Target: the HP0268 domain-containing protein from Helicobacter.

Target sequence: MENKEIKLAKESLKDSKSESISLAKMGEIVDKGGKNGAFFYLSKDNQEKDLKKLESFFKARKRNIMLRELRYNMDTKDYIYELHVL

Starting nanobody (VHH) sequence: EVQLVESGGGLVQPGGSLRLSCAASGFTFVAFAMSWVRQAPGKGLEWIGRIEGGGTANYNPSLKSLVTISRDNSKNTLYLQMNSLRAEDTATYYCARDKRYAYGFPSEGPDGLGYWGQGTTVTVSS

Predicted structure:
Amino acid sequence: MENKEIKLAKESLKDSKSESISLAKMGEIVDKGGKNGAFFYLSKDNQEKDLKKLESFFKARKRNIMLRELRYNMDTKDYIYELHVL
Amino acid sequence: EVQLVESGGGLVQPGGSLRLSCAASGFTFVAFAMSWVRQAPGKGLEWIGRIEGGGTANYNPSLKSLVTISRDNSKNTLYLQMNSLRAEDTATYYCARDKRYAYGFPSEGPDGLGYWGQGTTVTVSS
Repeated sequence: MENKEIKLAKESLKDSKSESISLAKMGEIVDKGGKNGAFFYLSKDNQEKDLKKLESFFKARKRNIMLRELRYNMDTKDYIYELHVL
Repeated sequence: EVQLVESGGGLVQPGGSLRLSCAASGFTFVAFAMSWVRQAPGKGLEWIGRIEGGGTANYNPSLKSLVTISRDNSKNTLYLQMNSLRAEDTATYYCARDKRYAYGFPSEGPDGLGYWGQGTTVTVSS
């Protein structure tokens, strides 16, 4: 589980592939944030099963998550996820 | 290519207000936290605040009452509103890009931000 890779939002709109980050690295970043937690910007291309693994990972660490879509233009298919782990 | 271009600086009287802009290009703006940093003449870098892609902002406690950071993700533009300006607010103001993940204050401080604009100069003079 902790080695599971999560796709980050693309750095450039021209990129064909998203970079990834492990759940373990995400946990490390959240720990550095202390009680403020952390924000992550994730690709819409993450499968639902992988987002559920992410949720379980942080719940086991006694963290709450809030996940929402962020739009950046008028095309409804052009969005990313904002994840706030607190 | 990542580019950040600040504008809106100039001469302003004490007590005045000023809004700075930062035009961003070459990357997925919405995906990145953004920061404002300033450097007064002869001084070190001072972090002003950070805004997440979704609009949650966190500020240097000493400046919190004087500044407001906002962003317009549809225009790829970052803003800094400054009010009640004083002579000590004279500085070069920079916008900087942070990572696609961040926590409530800069993870590495001003020195850890990888992409910076050229800065815009604000002079507060009576």

All structures here are computed, and every gain or loss reflects a prediction about the interface, not a measured affinity.

## Design 1: Ala31→Tyr

Ala31→Tyr, in the binder's CDR1 (numbered sequentially along the chain), gives a large predicted loss against the starting design, which serves as the template. Alanine only grazes target Ala9, Lys10, Tyr41 and Ile80. With tyrosine the binder cannot be placed reliably, suggesting that a ring does not fit among them.

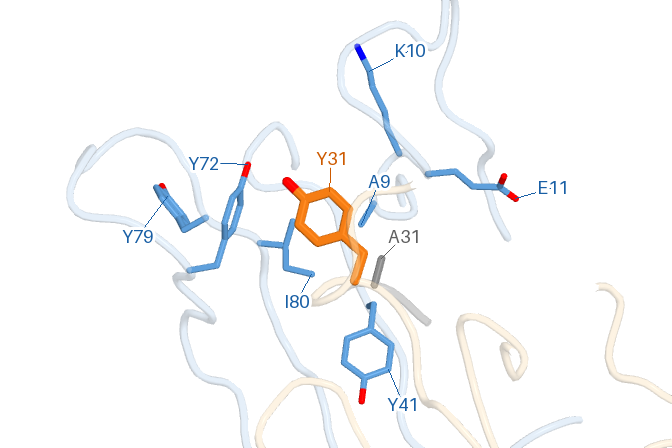
Ala31→Tyr near target Ala9, Lys10, Tyr41 and Ile80, with the old side chain gray, the new one orange and target residues blue. Dashes in these pictures mark polar contacts in a single prediction; some don't hold up in repeat predictions, and the text doesn't count them.

## Design 2: Ala31→Val

Ala31→Val leaves the prediction essentially unchanged. Valine rests against target Ala9, and small additions appear elsewhere, including a hydrogen bond from the binder's Gly54 backbone to target Tyr41. The site seems to accept a modestly larger side chain without rewarding it. The template keeps alanine.

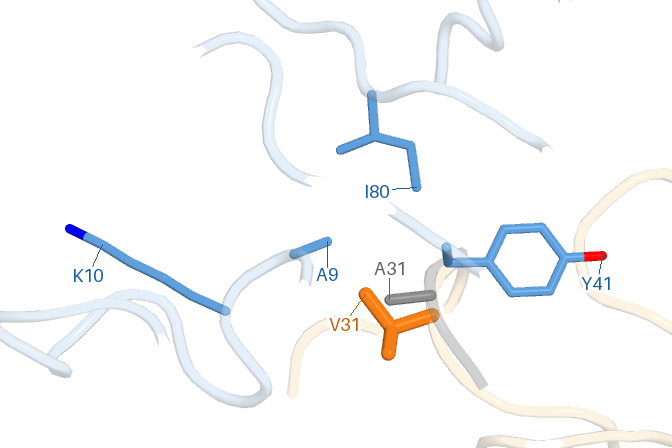
Ala31→Val among target Ala9, Lys10, Tyr41 and Ile80.

## Design 3: Gly54→Thr + Gly104→Val

Gly54→Thr + Gly104→Val brings a large predicted loss. In the template, the backbone of CDR2 Gly54 hydrogen-bonds to target Arg68 and Glu82, while CDR3 Gly104 brushes target Asn36. The mutant has no dependable pose. Branched side chains may restrict loop shapes that glycine allows, but the two effects cannot be separated.

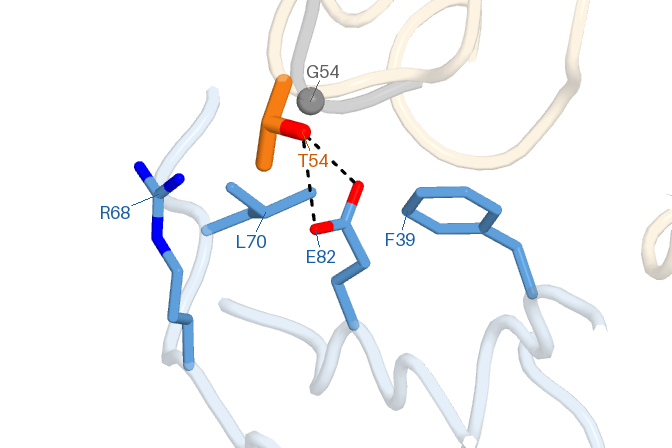
Gly54→Thr near target Phe39, Arg68, Leu70 and Glu82.

## Design 4: Gly54→Tyr

A predicted loss follows Gly54→Tyr. The tyrosine lies against target Arg68, Leu70 and Glu82 and hydrogen-bonds to the Glu69 backbone. Its own backbone still bonds to Glu82 but no longer to Arg68. Binder Thr28 also loses its bond to target Lys10, so accommodating the ring may disturb the wider fit. Glycine stays.

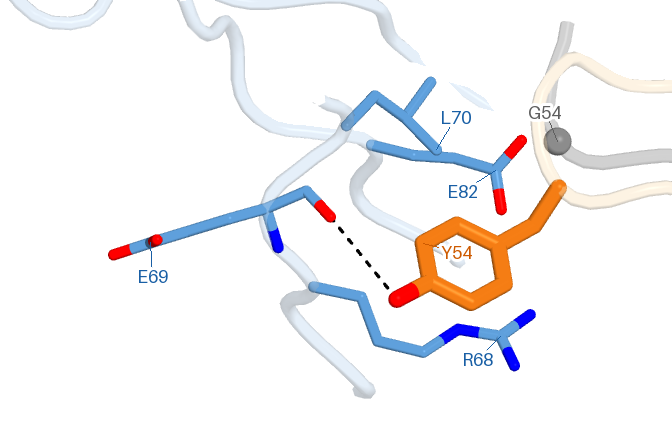
Gly54→Tyr with target Arg68, Glu69, Leu70 and Glu82.

## Design 5: Val30→Tyr + Ala102→Phe

Together, Val30→Tyr + Ala102→Phe produce a large predicted loss. CDR1 Val30 sits on a hydrophobic patch of target Leu70, Tyr72 and Ile80, and CDR3 Ala102 pairs its backbone with that of target Phe39. With both rings present, no convincing complex emerges. Crowding at either site could be responsible.

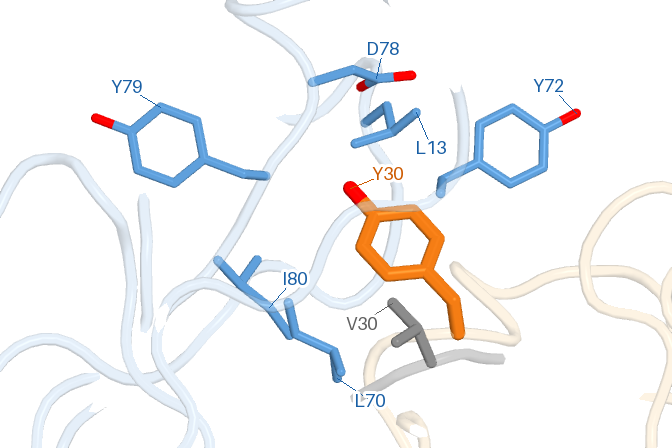
Val30→Tyr near target Leu13, Leu70, Tyr72 and Ile80.

## Design 6: Gly53→Asp + Tyr101→Val

The predicted loss for Gly53→Asp + Tyr101→Val is large. In the template, the CDR2 Gly53 backbone hydrogen-bonds to target Tyr41, and CDR3 Tyr101 covers target Ile29 and Phe40. The mutant's placement is uncertain. An acid near target Glu82 and reduced hydrophobic coverage are both plausible causes.

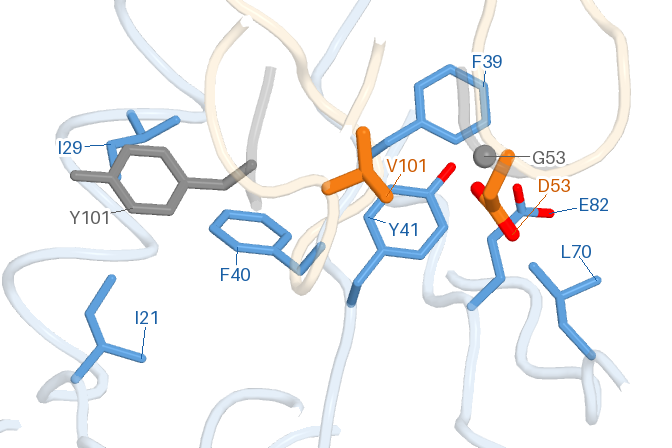
Gly53→Asp + Tyr101→Val laid onto the template's pose, with target Ile29, Phe40, Tyr41 and Glu82.

## Design 7: Gly53→Ala

Gly53→Ala registers a predicted loss. Alanine retains the backbone hydrogen bond to target Tyr41 and adds packing there, while binder Thr28 gains contact with target Tyr72 and loses its bond to the Lys10 backbone. Even a methyl group may be enough to nudge the binder out of position.

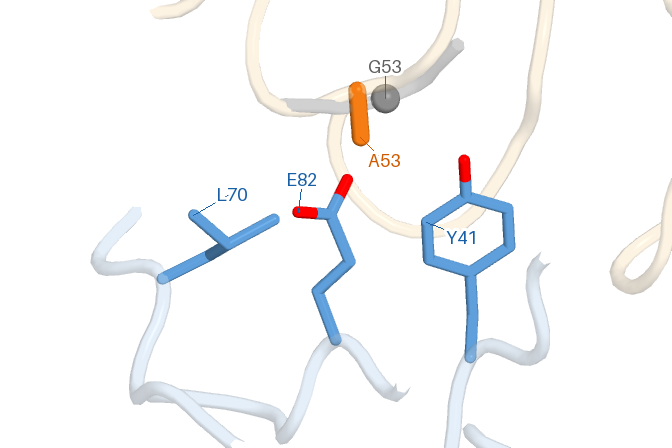
Gly53→Ala beside target Tyr41, Leu70 and Glu82.

## Design 8: Gly53→Leu

With Gly53→Leu, the result is a large predicted loss. Glycine brings the binder's backbone within bonding distance of target Tyr41, whereas leucine yields no trustworthy pose. Alongside the milder loss with alanine, this suggests very little room for a side chain.

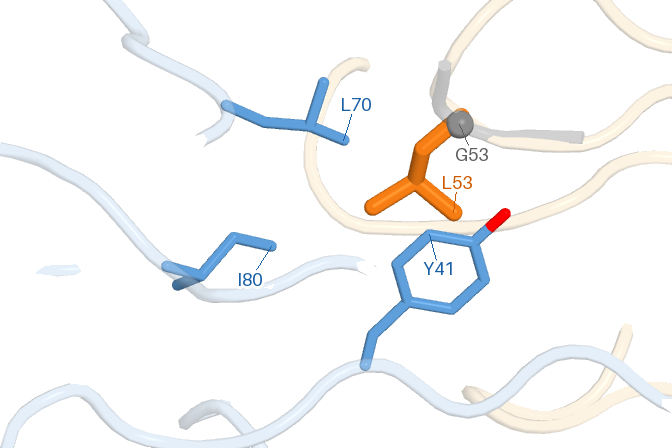
Gly53→Leu beside target Tyr41, Leu70 and Ile80.

## Design 9: Thr28→Gln

Thr28→Gln, in CDR1, earns a predicted gain and enters the template. Like threonine, glutamine hydrogen-bonds to the backbone of target Lys10, pairs backbones with Glu11 and leans on Leu13. Threonine's bond to the Leu13 backbone disappears, so the contacts do not explain the improvement.

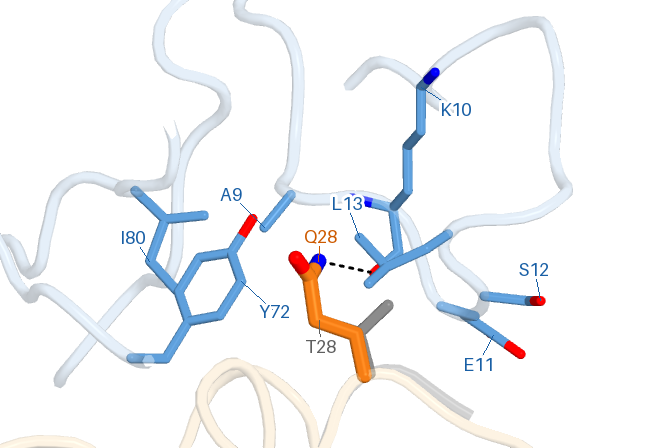
Thr28→Gln along target Lys10, Glu11, Ser12 and Leu13.

## Design 10: Arg100→Gln

Arg100→Gln, in CDR3, is predicted to be about neutral. Glutamine preserves the hydrogen bonds to the backbones of target Ala9 and Tyr41, but gives up arginine's packing against Leu8 and its salt bridge to Glu19. Those two contacts apparently contribute little on balance. Arginine remains in the template.

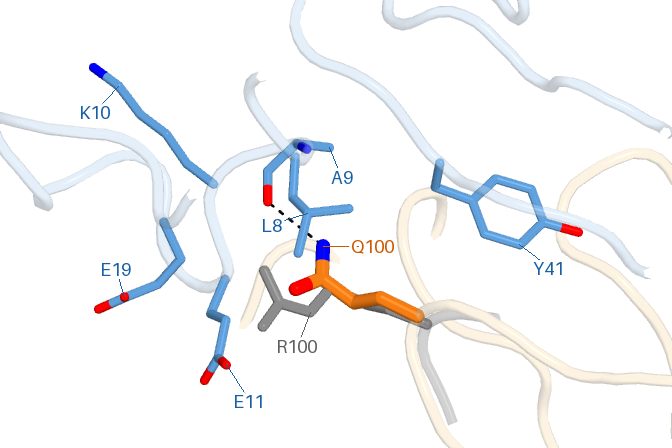
Arg100→Gln with target Leu8, Ala9, Glu19 and Tyr41.

## Design 11: Gly54→Lys + Arg100→Glu

A large predicted loss comes with Gly54→Lys + Arg100→Glu, and no reliable pose is found. Lysine adds positive charge where the binder's backbone bonded to target Arg68 and Glu82, while glutamate puts an acid where arginine paired with target Glu19. Repulsion from Arg68 or Glu19 could contribute, as could losing glycine.

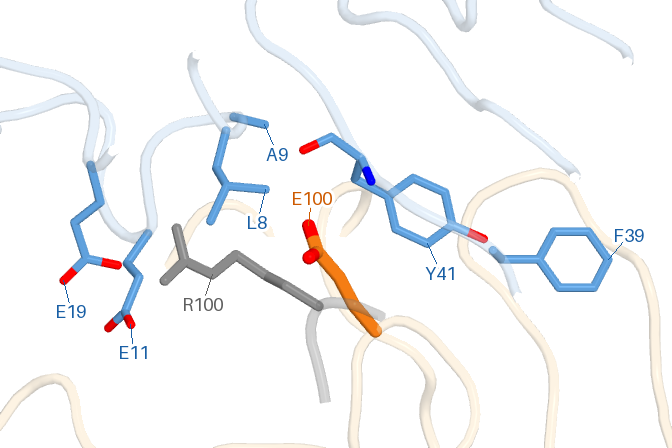
Arg100→Glu laid onto the template's pose, near target Leu8, Glu11, Glu19 and Tyr41.

## Design 12: Gly53→Tyr

Gly53→Tyr leads to a large predicted loss. The template's backbone bond to target Tyr41 cannot be assessed in the mutant, whose binding mode is unresolved. As with alanine and leucine, the simplest reading is that this stretch of CDR2 lies too close to the target for added bulk.

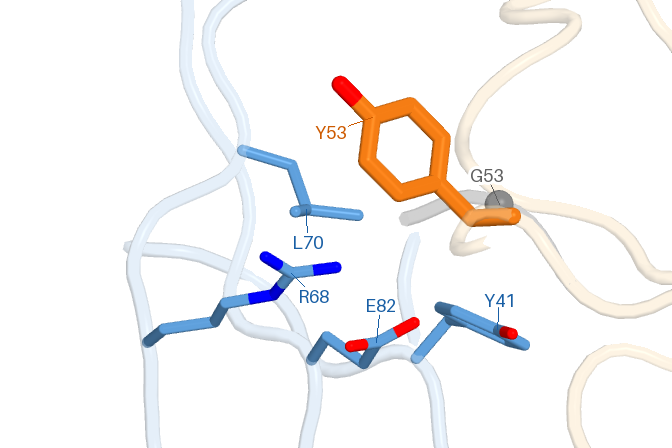
Gly53→Tyr among target Tyr41, Arg68, Leu70 and Glu82.

## Design 13: Gln28→Trp

Gln28→Trp results in a predicted loss. Tryptophan keeps the backbone pairing with target Glu11 and spreads across Lys10, Leu13, Tyr72 and Ile80, but lacks glutamine's hydrogen bond to the Lys10 backbone. Broader packing seems a poor substitute for a polar fit to this target loop. Glutamine stays.

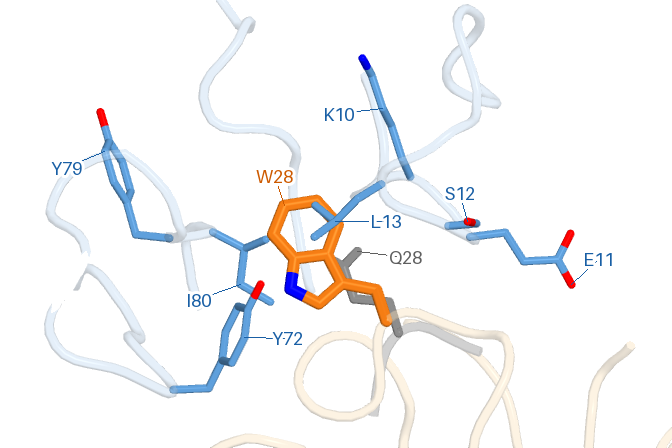
Gln28→Trp with target Lys10, Glu11, Leu13, Tyr72 and Ile80.

## Design 14: Tyr101→Ala + Phe105→Ile

Tyr101→Ala + Phe105→Ile delivers a predicted gain, and both CDR3 mutations join the template. The pose shifts. Tyr101 covered target Ile29 and Phe40, whereas Ala101 only skims target Glu11. Phe105 had no lasting contact, whereas Ile105 lies on the target helix at Ile29, Lys32 and Gly33.

Neighboring binder residues change roles. Tyr103 now reaches target Phe40, and Ala102 and Gly104 pair backbones with target Tyr41 and Phe39, respectively. Arg100 lets go of target Leu8, Ala9 and Glu19. CDR3 appears to slide by two residues along the target strand, so another tyrosine replaces the one removed. Neither mutation can be credited alone.

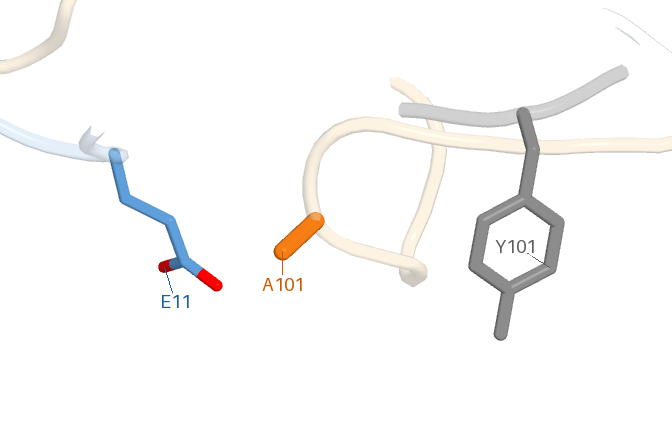
Tyr101→Ala near target Glu11, with the previous binder laid onto the new pose.

## Design 15: Gly53→Gln + Tyr103→Val

For Gly53→Gln + Tyr103→Val, the prediction is a large loss. Gln53 touches target Tyr41 without glycine's backbone bond. Val103 holds target Ile29 and Phe40 but falls short of Leu8 and Ile21, which tyrosine reached. Binder Gly54 also loses its bond to target Glu82. Crowding in CDR2 and an underfilled hydrophobic site may both contribute.

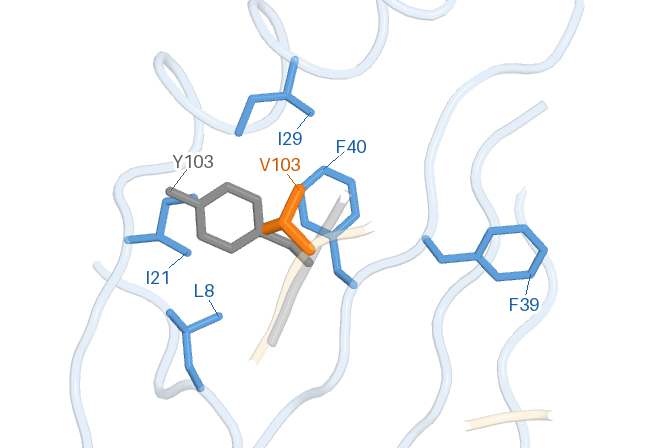
Tyr103→Val among target Leu8, Ile21, Ile29 and Phe40.

## Design 16: Asn58→Tyr

Asn58→Tyr, in CDR2, yields a predicted gain and is carried forward. Asparagine made no consistent contact, while tyrosine reaches target Asn36 and Phe39. Binder Pro106 also settles against Asn36. The ring probably helps by extending the interface over an aromatic side chain of the target strand.

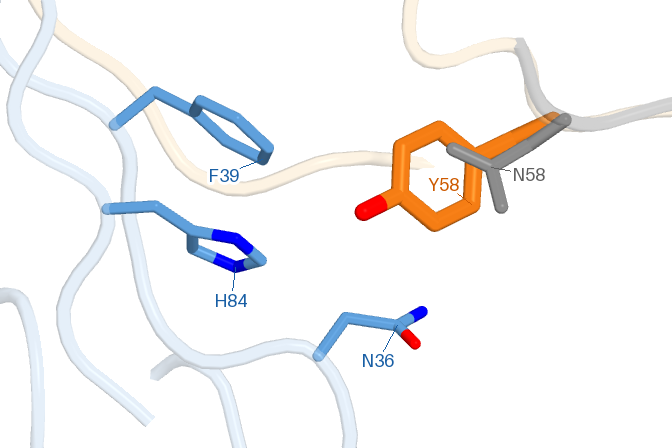
Asn58→Tyr near target Asn36, Phe39 and His84.

## Design 17: Val30→Asn

Val30→Asn incurs a predicted loss. Asparagine still meets target Tyr72 and Ile80, but trades packing against Leu70 for a hydrogen bond to its backbone. Binder Gln28 loses its bond to target Lys10, and framework Asn73 parts from target Tyr72. This hydrophobic patch appears to prefer compact, nonpolar valine, which the template retains.

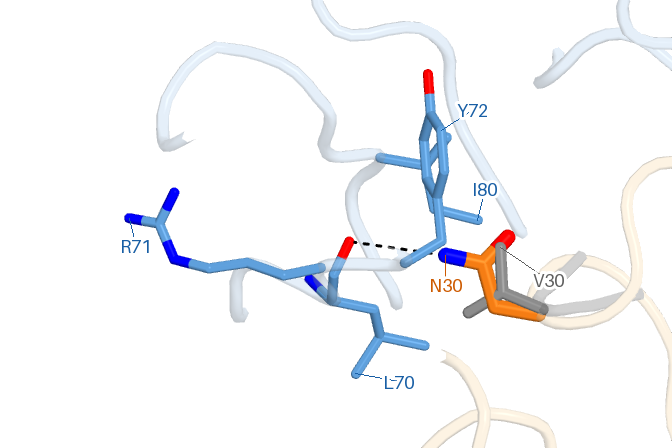
Val30→Asn with target Leu70, Arg71, Tyr72 and Ile80.

## Design 18: Gly104→Met

Gly104→Met shows a predicted loss. Methionine maintains the backbone pairing with target Phe39 and adds packing against it. Target Lys32 gains a salt bridge to binder Glu108, but also lies close to the like charge of binder Arg100. These mixed changes leave the cause unclear, and the template keeps glycine.

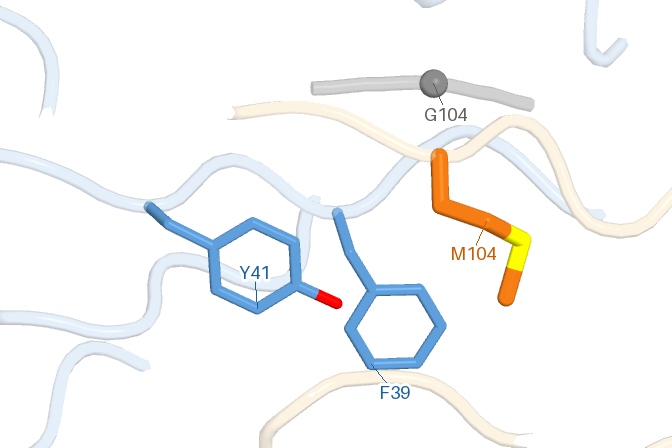
Gly104→Met beside target Phe39 and Tyr41.

## The best design and what the predictions favor

Design 16 is the best overall, carrying Thr28→Gln + Asn58→Tyr + Tyr101→Ala + Phe105→Ile. It represents a large predicted gain over the start, with a confidently modelled interface.

Final sequence: EVQLVESGGGLVQPGGSLRLSCAASGFQFVAFAMSWVRQAPGKGLEWIGRIEGGGTAYYNPSLKSLVTISRDNSKNTLYLQMNSLRAEDTATYYCARDKRAAYGIPSEGPDGLGYWGQGTTVTVSS

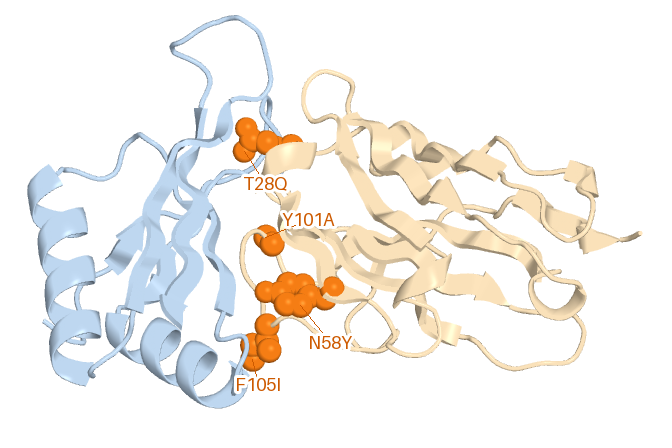
The whole final complex, with the target pale blue, the binder pale orange and side chains that differ from the start as orange spheres.

The predictions favor a CDR3 that pairs with the target strand at Tyr41 and Phe39, here through small Ala102 and Gly104. Between them, a large aromatic, Tyr103, spans target Leu8, Ile21, Ile29 and Phe40. Aliphatic Ile105, tested only together with Ala101, covers the target helix.

In CDR1, they favor polar Gln28 along the target's Lys10–Leu13 loop, compact hydrophobic Val30 against target Leu70, Tyr72 and Ile80, and alanine or valine at position 31. In CDR2, they favor glycines at 53 and 54, whose backbones bond to target Tyr41, Arg68 and Glu82, and an aromatic Tyr58 against target Phe39.

The predictions argue against side chains at binder positions 53 and 54, large rings at 28 and 31, a polar residue at 30 and bulk at 104. Added bulk is favored at position 58, which had no steady contact to disturb, but extra packing tends to disappoint when it costs existing hydrogen bonds.